# Designing a minibinder against chloramphenicol phosphotransferase

A loop glycine is the most distinctive residue of this site on the target, chloramphenicol phosphotransferase. Having no side chain, it leaves its backbone open to contact beside a helical surface rich in alanine and other nonpolar residues.

Target sequence: MVSAAAIGQVVLLNGVSSSGKSTLARQLLADFDTPWFHMGVDMFGAMRAEAQTHHLDEASLTEVLRRTRAGFHRAVRAMALTGNNIVMDHVLSEPWRLADLLTVMADVDVVFVGVHCDAAVLIEREVARGDRPVGTAAAQIAPTHNHGLYDVEVDTSADDVHECAARIREYLAHHPAPAVRAFHALRRRRR

Starting binder, 64 residues: MSEEEFLKAFDAIIKLAEENPSEDMSKKLVKAHELISKGMPPELRKAKKEELWAVAYGTPPPEE

Structure prediction before any mutation:
């Protein structure tokens, strides 16, 4: 039996891989004066059995990845509905991902944050890490951001993590009412 | 991406090729150029591919 507690808030960080979203999420958690959760798409991927995933053919892999992300969206909603505040860390590089979130989060206050990073910096980070084909993140910049509407935008190649976090916190302090959120406008575009 | 953003990213690729001379790095950077240059004007794509090959391999790219 769930009490009539206030629904929690989601701060959604959208940016390509290697853009610094996880570092920014951890900084936000440290800055907030009440407990928030960091829920990242990569954390959900890490829960999936590694060997069985790597052995899938392309069609099967595509479907498993889709289900993982769809489940992630619904898990974040469930956490919010029980009164938890979440920093959600995602890569919206395919149109269906944003579309699913607009539907799934219809009853949750979502603050939509664009996390930008220069392509040059992304390439350097990918080379240093070696875990993905170089250029992957840079090539995803356009499809990740082309919907063109956020509540807050930050640039991790221009500002340090403390400055980026401060800008997000300033937005939250000055815009507590959900009526003017980017997600509302984005839903109207789809109708 | 814009042409301006592409040129900045390409400059990073060139720097990495100069700083990390190896066949493995060169292969990675050639693939990176192929990925980020999609949608650029064909002559710009070709000119920058030639520049990268000169830095990475000292030769023109193969005809393909």
């Amino acid at each position: 039996m769930v009490s009539a507690a206030a629904i929690g808030q989601v701060v959604l960080l959208n940016g390509v891989s290697s853009s610094g979203k996880s570092t920014l999420a951890r900084q936000l958690l440290a800055d907030f004066d009440t407990p928030w959760f960091h829920m990242g798409v990569d954390m959900f991927g890490a829960m999936r059995a590694e060997a069985q995933t790597h052995h899938l053919d392309e069609a099967s892999l595509t479907e498993v990845l889709r289900r993982t992300r769809a489940g992630f969206h619904r898990a974040v909603r469930a956490m919010a509905l029980t009164g938890n505040n979440i920093v959600m860390d995602h890569v919206l590089s395919e149109p269906w991902r944003l579309a699913d979130l607009l539907t799934v989060m219809a009853d949750v206050d979502v603050v939509f944050v664009g996390v930008h990073c220069d392509a040059a910096v992304l390439i350097e980070r990918e080379v240093a890490r070696g875990d993905r084909p170089v250029g992957t993140a840079a090539a995803q910049i356009a499809p990740t951001h082309n919907h063109g509407l956020y509540d807050v935008e930050v640039d991790t190649s221009a500002d340090d993590v403390h400055e980026c976090a401060a800008r997000i916190r300033e937005y939250l302090a000055h815009h507590p009412a959900p009526a003017v959120r980017a997600f509302h406008a984005l839903r109207r575009r789809r109708r | 991406m814009s042409e301006e953003e592409f040129l900045k990213a390409f400059d990073a690729i060139i720097k990495l090729a100069e700083e990390n001379p190896s066949e493995d790095m060169s292969k990675k950077l050639v693939k990176a150029h192929e990925l980020i240059s999609k949608g650029m004007p064909p002559e710009l794509r070709k000119a920058k591919k030639e520049e990268l090959w000169a830095v990475a391999y000292g030769t023109p790219p193969p005809e393909e």

That glycine is G135. Every target residue named here is numbered above 100, and lower numbers belong to the binder. At the start, binder helix 1 lies against A119, A120, I123 and V127, while helix 2 covers V127, V134 and G135. Each round mutates the reference, meaning the best design so far. All structures and binding effects come from computation, not measurement.

Round 1. A9Y/L29W/L35W puts aromatic rings where A9 rests on A119, L29 grazes V134 and L35 covers G135. The variant shows far poorer predicted binding. It has no reliable bound pose, so crowding of a close-fitting surface is only a plausible explanation.

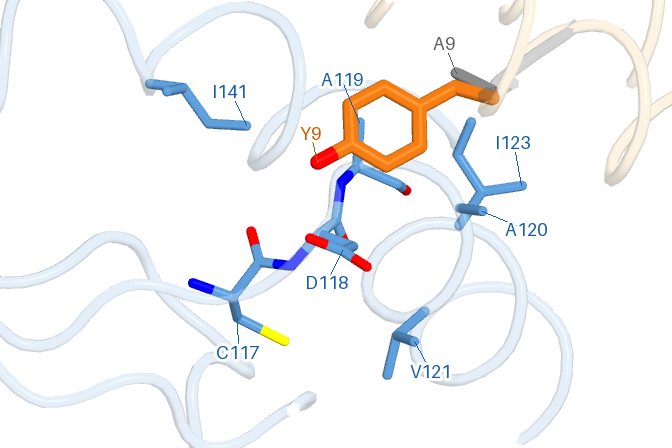
A9Y overlaid on the reference pose near A119, A120 and I123, with the old side chain gray, the new one orange and target residues blue. The close-ups each come from a single predicted structure, whose polar contacts are dashed; some don't hold up in repeat predictions, and the text doesn't count them.

Round 2. S26A/L35E/E50R changes the leucine over G135 and two residues without stable target contacts. The predicted call is reduced binding. The pose is uncertain, but a charged glutamate would probably pay a price for shedding water against this uncharged loop.

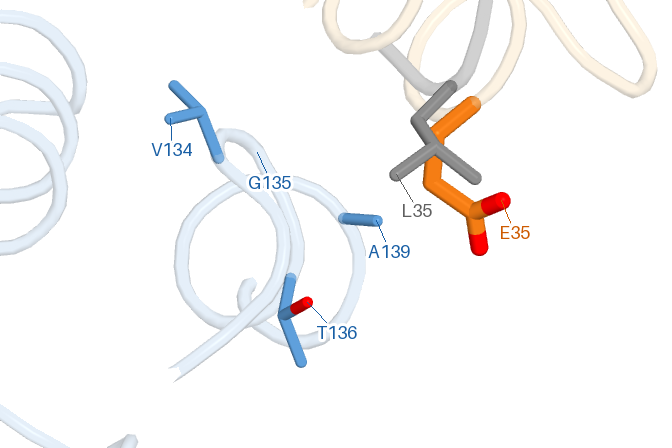
L35E beside target V134, G135 and T136.

Round 3. K8E/D11K/I36F reverses two charges on helix 1 and enlarges a helix 2 residue. K8 grazes A120, D11 has no lasting target partner, and I36 brushes I123, G135 and A138. The modelled interaction loses much of its strength against the reference. Without a dependable pose, the effects of charge and bulk cannot be separated.

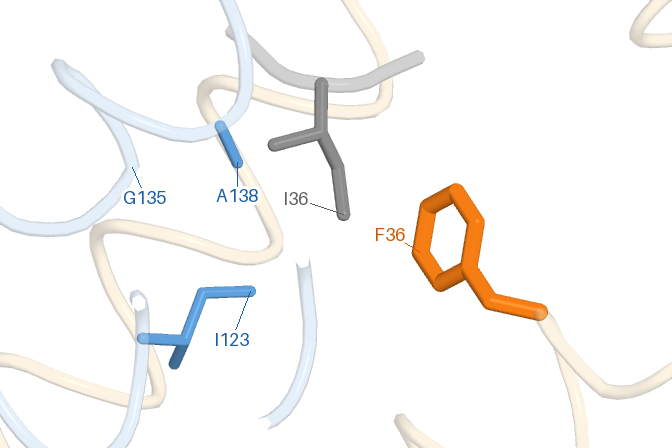
I36F overlaid on the reference pose near target I123, G135 and A138.

Round 4. E5D/A32K/L35E shortens E5, which lightly touches A119 and I141, and puts charges where A32 meets V134 and L35 meets G135. The computed takeaway is that binding deteriorates sharply. No clear pose emerges, and the two new charges may be ill suited to the loop.

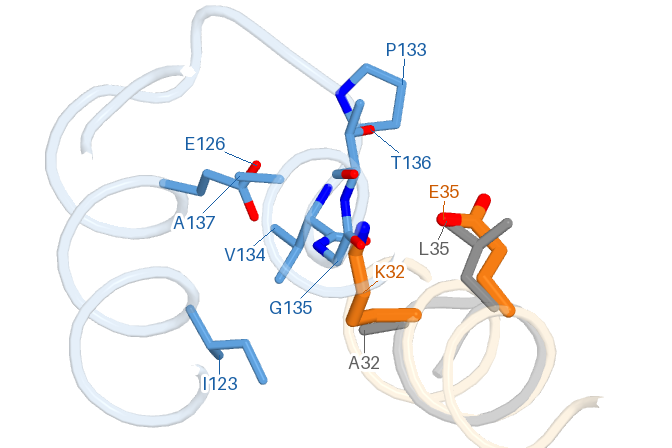
A32K/L35E overlaid on the reference pose near target P133, V134 and G135.

Round 5. M25N/I36L/L52F alters M25, which lies against V127, along with I36 at its light contacts and L52, which has no steady hold on the target. Once these mutations are introduced, the predicted interaction weakens greatly. The pose is unresolved, though a short, polar asparagine seems a poor substitute for methionine beside a valine.

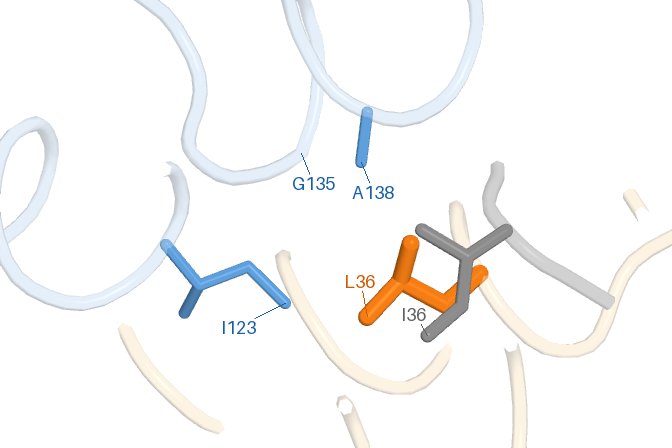
I36L beside target I123, G135 and A138.

Round 6. E5D/L35I, still on the starting design, shortens the acid near A119 and I141 and reshapes the side chain over G135. The variant shows far better predicted binding and becomes the reference. D5 and I35 keep the same partners, and the gains appear elsewhere: K8 forms a salt bridge with D118, while A9 and A12 settle against I123. Isoleucine branches closer to the backbone than leucine, so the new shape may reseat the binder, but neither mutation is tested alone.

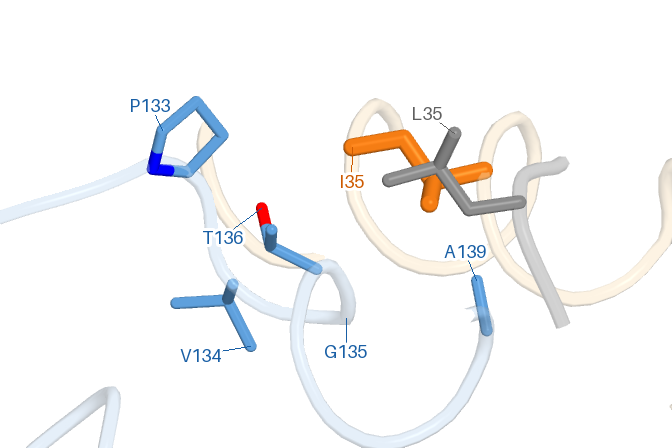
L35I beside target V134, G135 and A139.

Round 7. A12G/M25A/I35V trims three contact residues: A12 on A120 and I123, M25 on V127, and I35 on G135. The prediction is greatly reduced binding. The binder cannot be placed with confidence, probably because so much nonpolar surface is gone; glycine may also loosen helix 1.

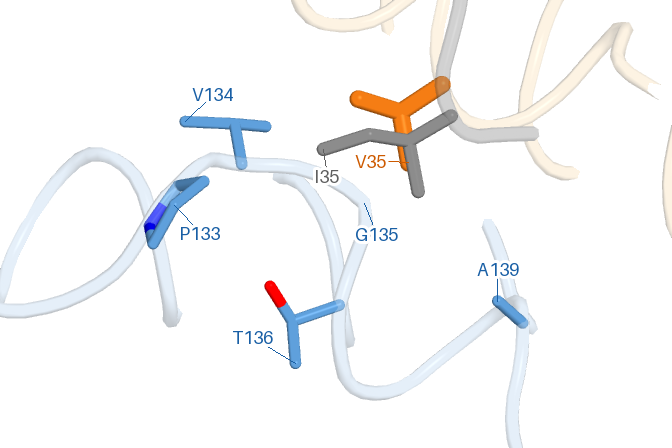
I35V beside target V134, G135 and A139.

Round 8. I35L/W53Y restores leucine over G135 and changes a helix 3 residue that makes no stable target contact. The modelled interaction loses strength against the reference. L35 reaches A139 as well as G135, so the contacts do not explain the loss. The result fits a preference for isoleucine, although W53Y could contribute.

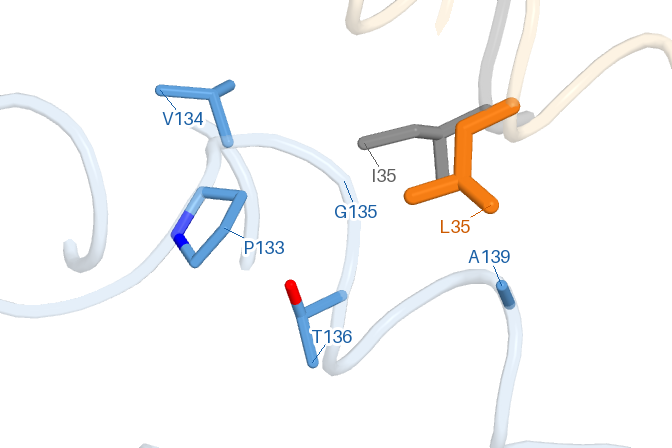
I35L beside target G135, T136 and A139.

Round 9. I35V/I36T shrinks two isoleucines that both sit against G135 in the reference. The takeaway is that predicted binding deteriorates badly. V35 only skims G135 and A139, while T36 keeps its contact. Valine may be too short here, and threonine brings a hydroxyl to a previously nonpolar side chain position.

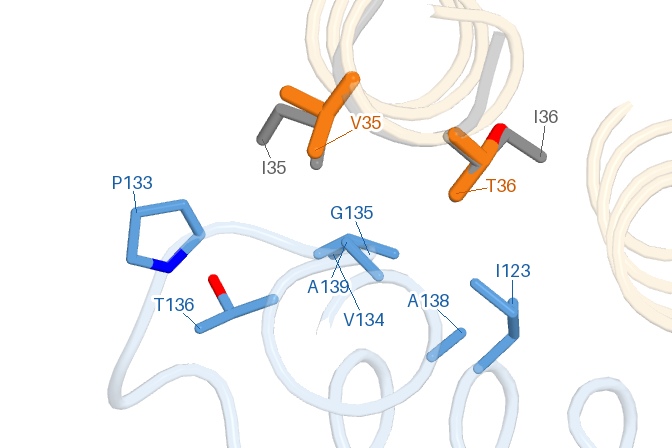
I35V/I36T beside target I123, G135, A138 and A139.

Round 10. D5E/K8R/I36F lengthens the acid near A119 and I141, replaces the lysine paired with D118, and adds a ring where I36 meets G135. With these mutations in place, the computed interaction weakens greatly, and no trustworthy pose remains. Arginine keeps the positive charge, so that charge alone appears insufficient. I36F also features in round 3, making its bulk a suspect without proving it responsible.

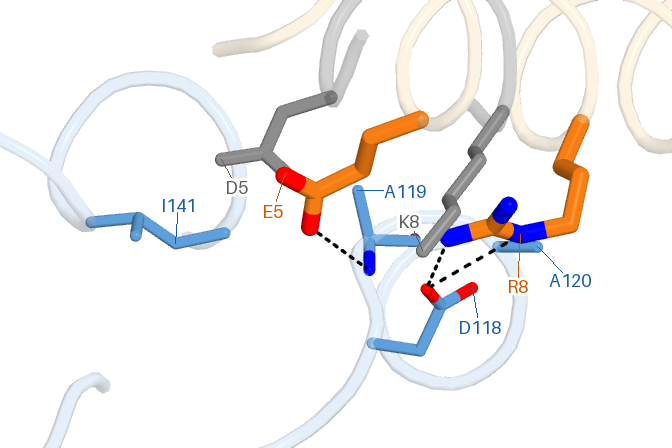
D5E/K8R beside target D118, A119 and I141.

Round 11. K8N/A12I neutralizes the partner of D118 and enlarges the alanine against A120 and I123. The variant shows much poorer predicted binding. Its pose is uncertain, but asparagine cannot form a salt bridge, and isoleucine may hold the facing helices apart.

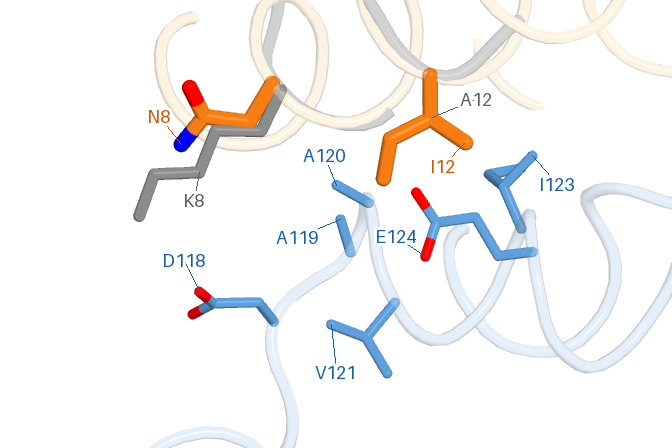
K8N/A12I overlaid on the reference pose near target D118, A120 and I123.

Round 12. I13M/S22T changes I13, which only grazes I123 in the reference, and a loop serine with no steady target partner. The predicted call is enhanced binding, and both mutations carry forward. M13 now rests against I123, while T22 remains unengaged. The longer, flexible methionine plausibly reaches a surface that isoleucine could not, though S22T may help indirectly.

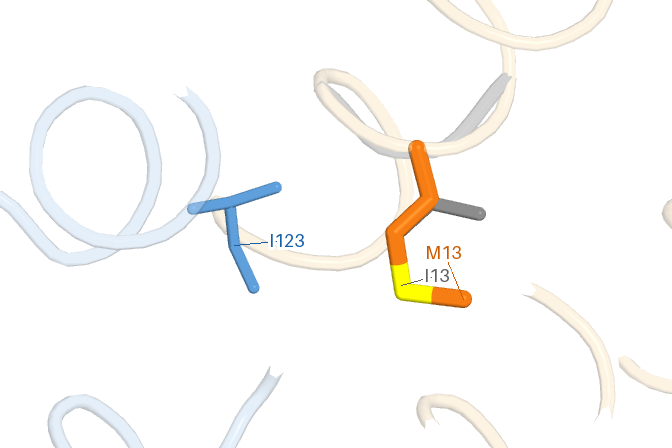
I13M beside target I123.

Round 13. M1F/M13H/A32V replaces the terminal M1 on A138, M13 on I123 and A32 on V134. The modelled interaction loses a great deal of strength against the reference. No reliable pose is found. Rigid rings may fit less readily than methionines, histidine adds polarity, and valine may crowd the target loop.

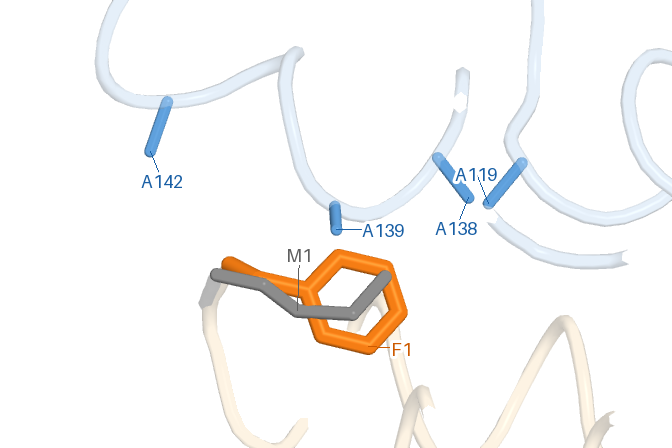
M1F beside target A138, A139 and A142.

Round 14. E18K/K31A/A32G changes two charged helix residues lacking stable target contacts and removes the methyl group that A32 sets against V134. The computed takeaway is that binding improves, and this variant becomes the reference. K18 and A31 gain no steady partners and G32 only brushes V134, so the contacts offer no explanation. A closer approach by helix 2 or a shifted charge distribution is possible.

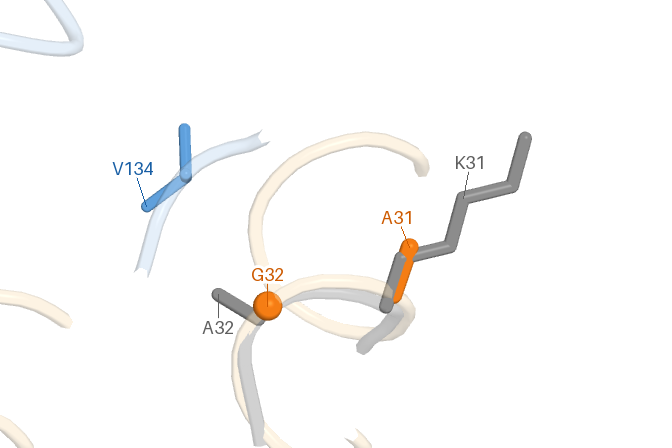
K31A/A32G beside target V134.

Round 15. A9G/K28T shrinks A9, which lies against I123, and K28, which now only skims V134. Once they are introduced, the predicted interaction weakens sharply. T28 makes fuller contact with V134, but G9 merely grazes A119, A120 and I123, and D5 loses its packing against A119. Losing alanine's methyl group and helix-forming tendency may outweigh the added loop contact.

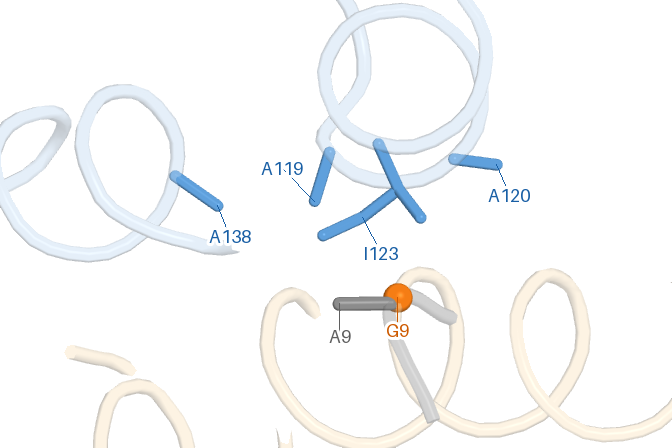
A9G beside target A119, A120 and I123.

The best design overall comes from round 14. It carries E5D/I13M/E18K/S22T/K31A/A32G/L35I, has a confidently modelled interface, and is predicted to bind far better than the start.

Final sequence: MSEEDFLKAFDAMIKLAKENPTEDMSKKLVAGHEIISKGMPPELRKAKKEELWAVAYGTPPPEE

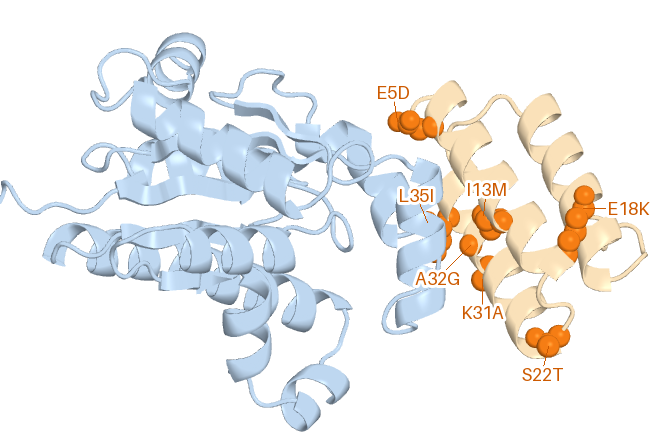
The final complex, with the target pale blue, the binder pale orange and side chains that differ from the start as orange spheres.

The predictions favor a close, mostly nonpolar fit supported by a salt bridge, although every round combines mutations and each positional preference is therefore an inference. On helix 1, they favor lysine at 8 facing D118, alanines at 9 and 12 against I123, and flexible methionine at 13 reaching the same residue. D5 rests on A119, M1 covers A138, and the hydrophobic L16 and M25 meet V127. At the target loop, they favor isoleucines at 35 and 36 over G135, with a very small residue at 32.

The changes to avoid are those found in variants with weaker predicted binding: enlarging or removing the methyl groups at 9 and 12, replacing K8, shortening M25, putting rings at 1 and 13, and presenting the glycine loop with charges, aromatic bulk or shorter substitutes for the two isoleucines.